# Side-chain replacements in a nanobody against FliW

The surface this nanobody covers on FliW, a flagellar assembly factor from Clostridia, is a patch of hydrophobic strand residues bordered by loops and short helices rich in acidic side chains. Structures and binding effects alike are computational predictions, with no experimental measurement behind them.

Target sequence: MKFNTRDFGTLELPEEEILIFKQPLFGFEQYRRFALIHNADIGDGMVWLQSVDEPSLCFVLLDPDGLPGSFSPKLPDRVTELLGEGEYFCWVLCTIPENVRKATVNLKSPVLVNPQNASAAQIMLEQDYPVRFPLSREEATPC

Starting nanobody: DVQLVESGGGLVQPGGSLRLSCAASESIADVVFMAWYRQGPGEQRELVAVIISSGKTAYADSVKGRFTISRDNAKNMVYLLMSNLRPEDTAVYYCNRVNYTPWGQGTQVTVSS

Co-folded model of the target and the binder:
Amino acid sequence: MKFNTRDFGTLELPEEEILIFKQPLFGFEQYRRFALIHNADIGDGMVWLQSVDEPSLCFVLLDPDGLPGSFSPKLPDRVTELLGEGEYFCWVLCTIPENVRKATVNLKSPVLVNPQNASAAQIMLEQDYPVRFPLSREEATPC
Amino acid sequence: DVQLVESGGGLVQPGGSLRLSCAASESIADVVFMAWYRQGPGEQRELVAVIISSGKTAYADSVKGRFTISRDNAKNMVYLLMSNLRPEDTAVYYCNRVNYTPWGQGTQVTVSS
Repeated sequence: MKFNTRDFGTLELPEEEILIFKQPLFGFEQYRRFALIHNADIGDGMVWLQSVDEPSLCFVLLDPDGLPGSFSPKLPDRVTELLGEGEYFCWVLCTIPENVRKATVNLKSPVLVNPQNASAAQIMLEQDYPVRFPLSREEATPC
Repeated sequence: DVQLVESGGGLVQPGGSLRLSCAASESIADVVFMAWYRQGPGEQRELVAVIISSGKTAYADSVKGRFTISRDNAKNMVYLLMSNLRPEDTAVYYCNRVNYTPWGQGTQVTVSS
């Protein structure tokens, strides 16, 4: 499958690698087909979630294992109904404002991917995780 | 088009170890999912292990704790370290991008006393 992107030019990926969102991204329900794009130059735990239908629609996903503290999501039972059985990979949506020091991640609603069937969903957790968790905290006095 | 060549299979006794190698013809650094599959006699091909671009891994329950997938993007290699092998691990093992066709020839692993 060939598709245009604003930031990566024209890409070609096997159709089987295109993710189908069974539960769409909140606020973006009309966009269900996305590609994961990685560039080894920008960091180990980041991928782009690029719409294959809208070239300018792209999200930044972060691997939550690199975050300080403990993130241990308990997935609702319906996730198996949406994505099928197996192990899932989990990313969190990153919001990067003009001041990158104020970047946040959404720990309340991670993005899950079942690589075996290329299915994906954004799932709201029942646990009390923050929607805007800071990536860089303003530190108290260094001492 | 990336070509993938599996190697490192062989005959091994139960409890033994093998390291499978997968050589890619082009860079895999930007490939998000790399995987090992296996197909036993008369069985369907099954996913054994997955490694993503961040290095995070997932395993089939039948191999968890015994097998370790790894990738070396600088060498364009994917590995499967198999330990404490059992007769039921006997299969042809394939390396691939997840959900990608075509398949390589694979490498035979036979676990027999």

Numbering is sequential along each chain, not by an antibody scheme. The binder's CDR1 and CDR2 cover the target's L36, F89 and W91, with the acidic D63, D65 and E87 alongside, while CDR3 reaches the target's P14, E17 and P115. Each candidate makes one replacement in the running best, initially the starting nanobody.

## 1. I52→Y

What happens when I52→Y puts an aromatic ring in CDR2?

Prediction: Affinity is predicted to decrease sharply. The binder's I52 packs against the target's F89 and W91, whereas the tyrosine candidate has no reliable pose. The larger ring probably cannot fit against these aromatics, and I52 stays.

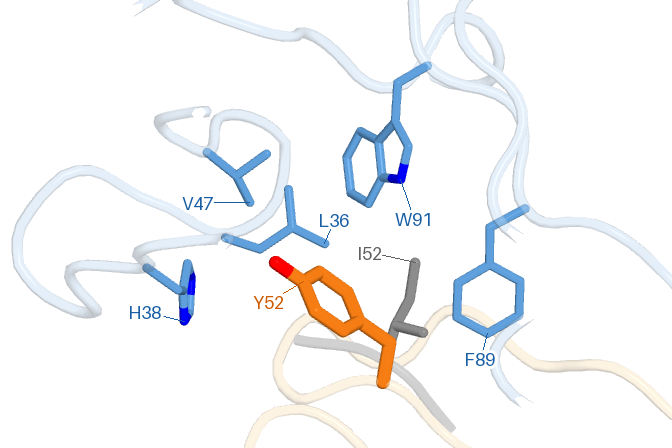
I52→Y near the target's F89 and W91, with the old side chain gray, the new one orange and target residues blue. These views use one predicted model apiece and draw its polar contacts as dashes; only those that persist from model to model count as bonds in the text.

## 2. F33→L

How does F33→L, a smaller hydrophobic residue in CDR1, fare?

Prediction: It is expected to reduce affinity greatly. The binder's F33 lies against the target's L36, F89, W91 and P115; with leucine, no dependable pose emerges. This patch seems to need the ring's breadth, so F33 is retained.

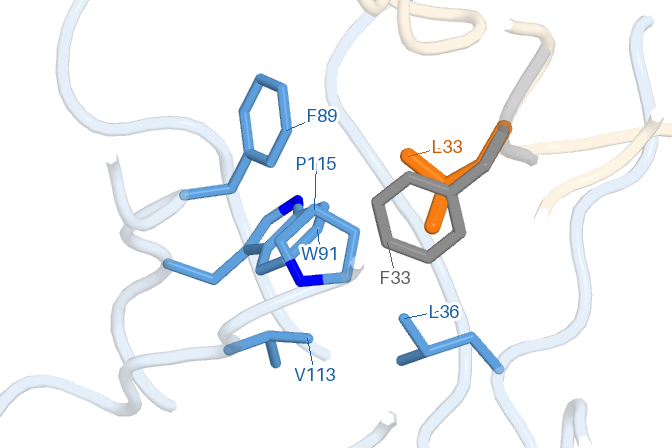
F33→L laid onto the earlier design's pose, near the target's L36, F89, W91 and P115.

## 3. I52→F

What does I52→F, a ring without tyrosine's hydroxyl, do in CDR2?

Prediction: This candidate is predicted to bind far worse and is set aside. No credible pose replaces isoleucine's packing on the target's F89 and W91. The likely obstacle is therefore ring shape rather than the hydroxyl.

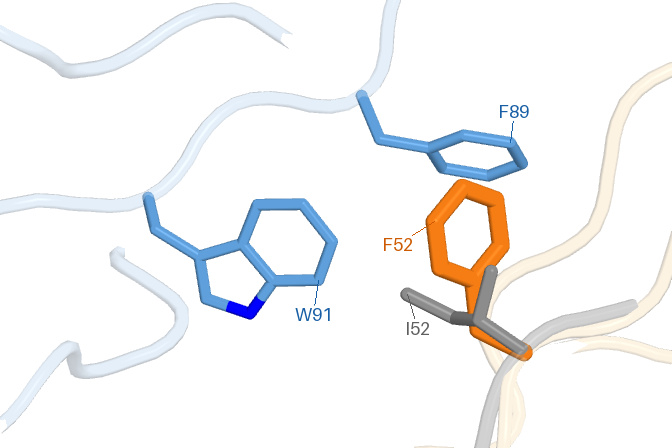
I52→F laid onto the earlier design's pose, beside the target's F89 and W91.

## 4. V98→M

What follows when V98→M lengthens a CDR3 side chain?

Prediction: Predicted affinity increases greatly, and this candidate becomes the running best. Valine touches the target's P115; methionine keeps that contact and reaches A118, suggesting that a long, flexible hydrophobic chain fills the site better. Among the shifts elsewhere, the binder's L47 gains the target's P115, while the binder's F33 leaves it and N99 loses its hydrogen bond to that proline's backbone.

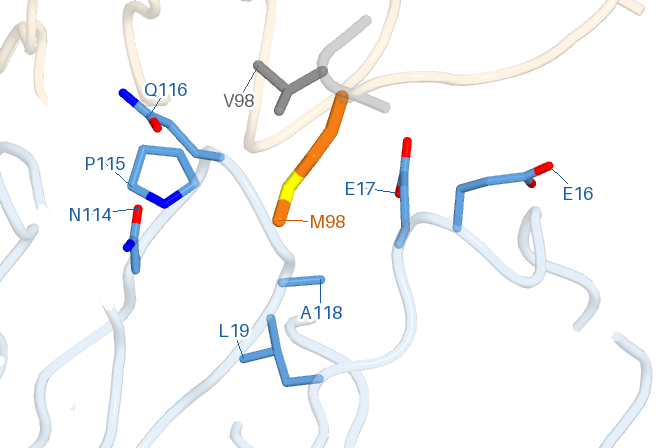
V98→M among the target's E17, P115 and A118.

## 5. D30→R

What is the effect of reversing a CDR1 charge with D30→R?

Prediction: The replacement is predicted to impair binding severely. The binder's D30 packs on the target's H38 and hydrogen-bonds to the backbone of A40. Arginine only grazes the target's L11, L36, I37 and H38. A short hydrogen-bond acceptor apparently suits this loop better than a long donor, and D30 remains.

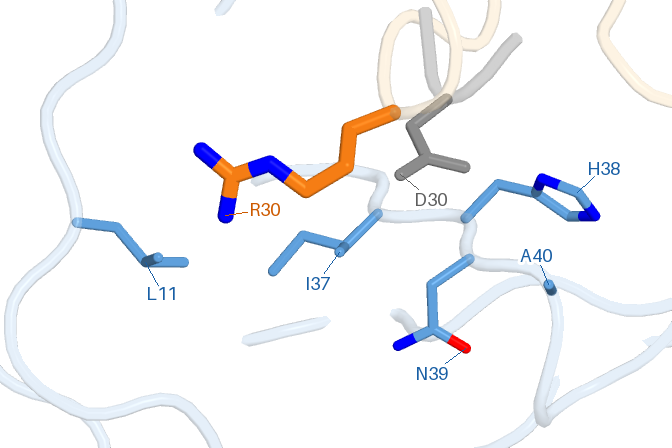
D30→R beside the target's H38, N39 and A40.

## 6. I52→L

How does the isomer swap I52→L in CDR2 turn out?

Prediction: A large loss of affinity is expected, so I52 is kept. Leucine still packs on the target's F89 and W91, but the binder's D30 and S54 lose their hydrogen bonds to the target's A40 backbone and D63, respectively. Together with the aromatic candidates, this suggests that isoleucine's particular shape helps seat the surrounding loops.

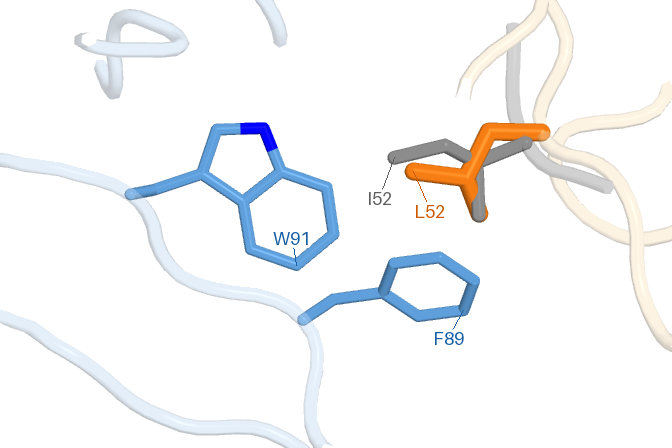
I52→L against the target's F89 and W91.

## 7. T57→S

What comes of removing a CDR2 methyl group with T57→S?

Prediction: Predicted affinity is essentially unchanged, and the running best keeps T57. Both side chains merely brush the target's E87 and F89, so the methyl probably contributes little.

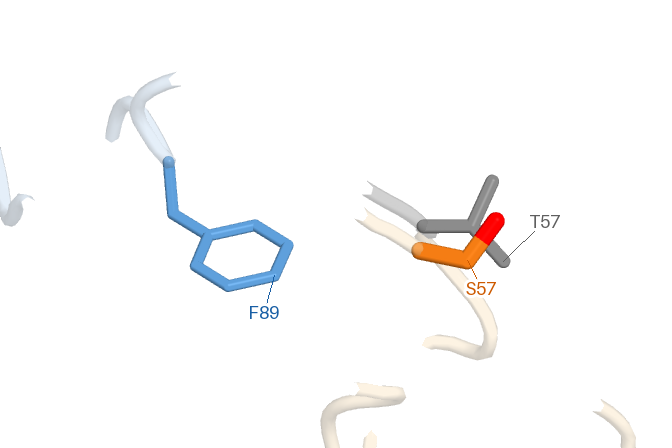
T57→S near the target's F89.

## 8. S54→Q

How does binding respond to S54→Q, a longer polar residue in CDR2?

Prediction: The candidate is predicted to bind much worse, and S54 stays. Serine packs on the target's D63 and hydrogen-bonds to it. Glutamine skims the target's D44, G45, M46, V47, D63 and W91 without a firm contact, and the binder's D30 loses its packing on the target's H38. The longer chain may be hard to accommodate here.

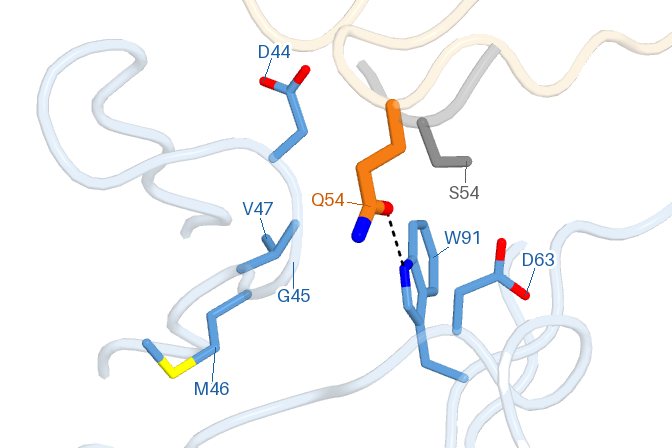
S54→Q near the target's D44, M46, D63 and W91.

## 9. V32→I

What does the extra carbon of V32→I do in CDR1?

Prediction: It is expected to reduce affinity, so V32 is retained. Valine packs on the target's L36, and isoleucine adds I37, H38 and V47. However, the binder's D30 loses packing on the target's H38, as S54 does on D63. The added bulk may gain its contacts by displacing its neighbours.

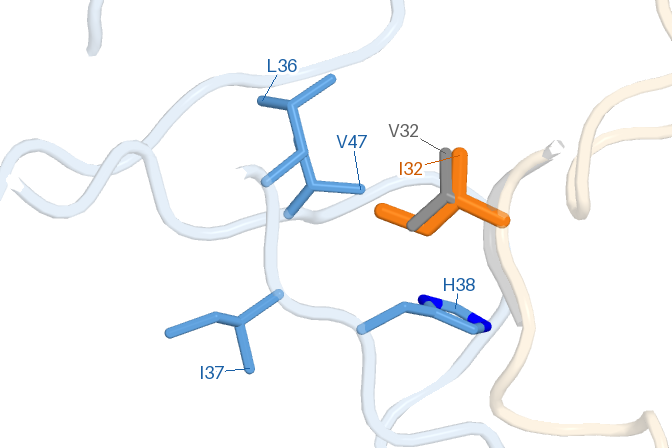
V32→I beside the target's L36, I37, H38 and V47.

## 10. R97→H

What happens when R97→H places an imidazole in CDR3?

Prediction: Predicted affinity decreases steeply, and R97 is kept. Arginine forms a salt bridge with the target's E17, which histidine scarcely reaches. Being shorter and mostly uncharged at neutral pH, histidine is probably a poor partner for this glutamate.

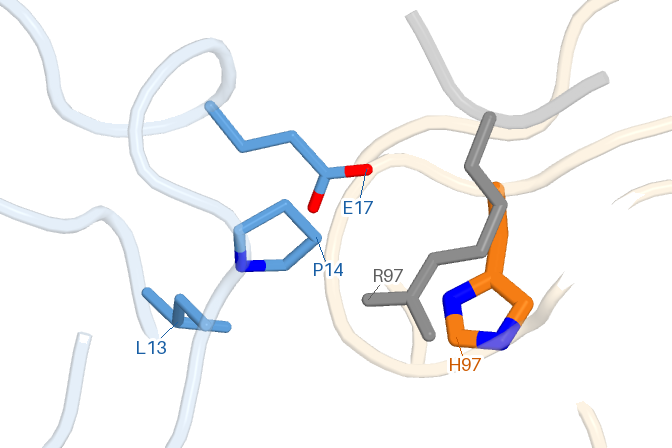
R97→H near the target's P14 and E17.

## 11. S53→F

How does S53→F, from a small polar residue to an aromatic one, fare in CDR2?

Prediction: The replacement is predicted to improve binding and joins M98 in the running best. Serine touches the target's H38, while phenylalanine extends the packing to D44 and V47. Covering this extra surface apparently outweighs losses elsewhere, including the hydrogen bond from the binder's S54 to the target's D63, which thus seems dispensable.

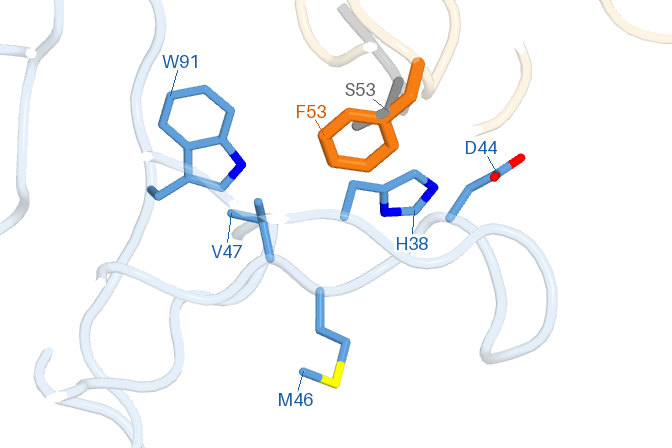
S53→F among the target's H38, D44 and V47.

## 12. A58→G

What results from removing a CDR2 side chain with A58→G?

Prediction: The candidate is expected to bind about as well, and A58 stays. Alanine's packing on the target's F89 fades to a glancing contact, and the binder's Y59 loses its backbone hydrogen bond to the target's E87. Meanwhile the binder's F33 gains the target's W91, V113 and P115, which may offset the losses.

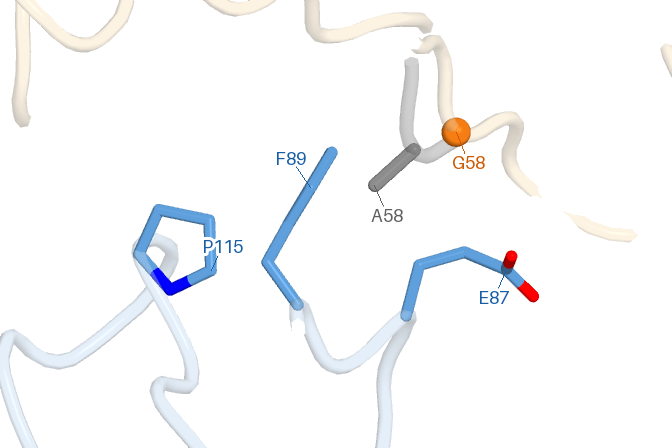
A58→G near the target's E87, F89 and P115.

## 13. F53→R

What does a positive charge do in CDR2 when introduced by F53→R?

Prediction: Predicted affinity decreases, leaving F53 in place. Arginine packs on and hydrogen-bonds to the target's H38 and forms a salt bridge with D44, but gives up the ring's contact with V47. The binder's D30 also loses its bond to the target's A40 backbone, and R97 its salt bridge with E17. The new polar contacts seem not to repay these costs.

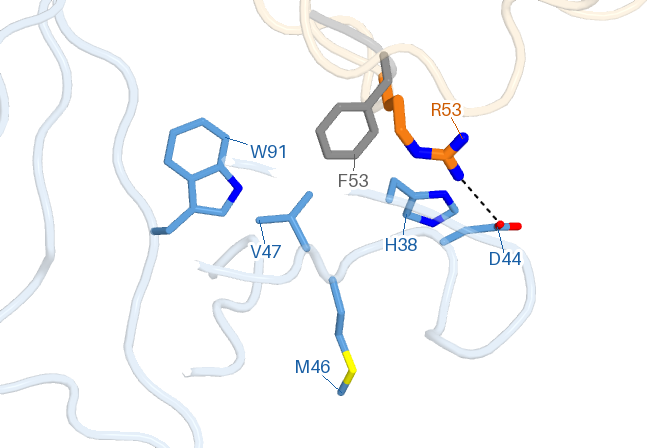
F53→R among the target's H38, D44 and V47.

## 14. Y100→K

How does Y100→K, trading a CDR3 ring for a charged chain, turn out?

Prediction: It is expected to enhance affinity, and K100 is carried forward with F53 and M98. Both side chains pack on the target's P14, while the binder's L47 regains the target's P115 and R97 packs on E17. Attraction to the target's nearby E16 and E17 may help, but lysine forms no salt bridge, and its own contacts do not explain the gain.

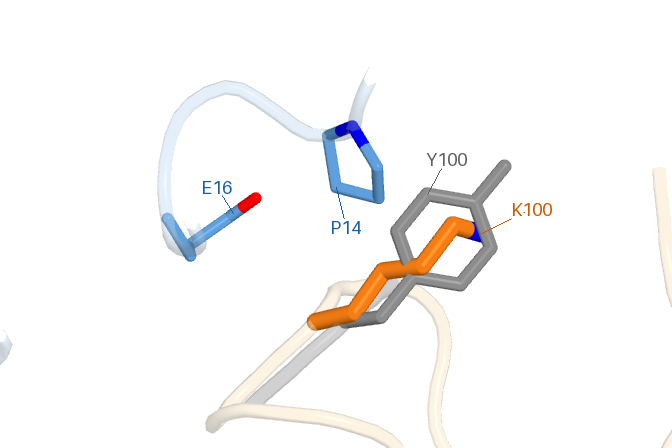
Y100→K near the target's P14 and E16.

## 15. T101→R

What follows from adding a positive charge to CDR3 with T101→R?

Prediction: Predicted affinity holds about steady, and the running best keeps T101. Threonine and arginine both make only marginal contact with the target's E16, suggesting that this position is too peripheral to exploit the acid.

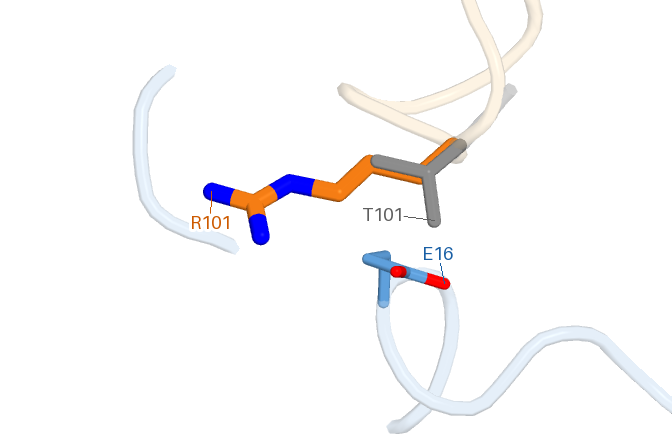
T101→R near the target's E16.

## 16. F33→G

What is the effect of F33→G in CDR1?

Prediction: This candidate is predicted to bind far worse and is not kept. In the running best, F33 packs on the target's L36 and F89; with glycine, the binder has no reliable pose. As with leucine, too little side chain probably remains to cover the patch.

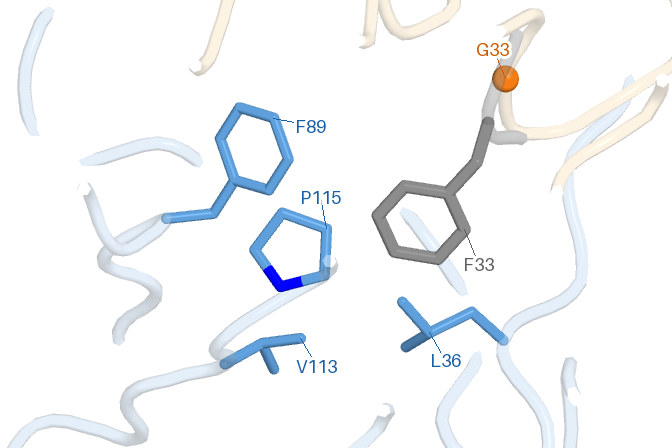
F33→G near the target's L36, F89, V113 and P115.

## The resulting design

The best design overall combines S53→F, V98→M and Y100→K. It is predicted to bind far better than the starting nanobody, and its interface is modelled with confidence.

Final sequence: DVQLVESGGGLVQPGGSLRLSCAASESIADVVFMAWYRQGPGEQRELVAVIIFSGKTAYADSVKGRFTISRDNAKNMVYLLMSNLRPEDTAVYYCNRMNKTPWGQGTQVTVSS

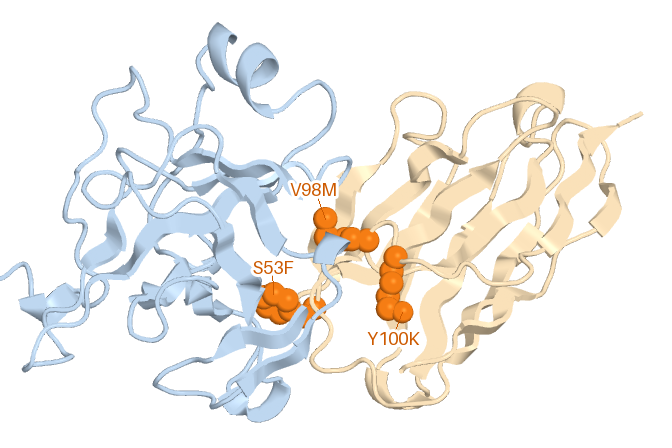
The whole final complex, with the target pale blue, the binder pale orange and the side chains that differ from the start as orange spheres.

## What this target wants from a binder

The predictions favor a closely fitted hydrophobic centre. The binder's F33 supplies a broad ring for the target's L36 and F89, and I52 a compact, β-branched chain for F89 and W91. Beside that centre, they favor an aromatic at binder position 53, over the target's H38, D44 and V47, and a long hydrophobic chain at 98, reaching the target's P115 and A118.

Around the rim, the predictions favor the binder's short, acidic D30 at the target's A40 backbone, a small residue at 54, R97 paired with the target's E17, and lysine at 100 beside the target's P14. The binder's K56 forms salt bridges with the target's D63 and D65, as K64 does with E87, though neither lysine is tested by replacement. Binder positions 57, 58 and 101 tolerate the changes tried without predicted gain.

The changes to avoid, on these predictions, are shrinking the binder's F33, reshaping I52, enlarging V32 or S54, putting arginine at 30 or in place of F53, and swapping R97 for histidine. An added contact or salt bridge is no assurance of better predicted binding when it unsettles the rest of the interface.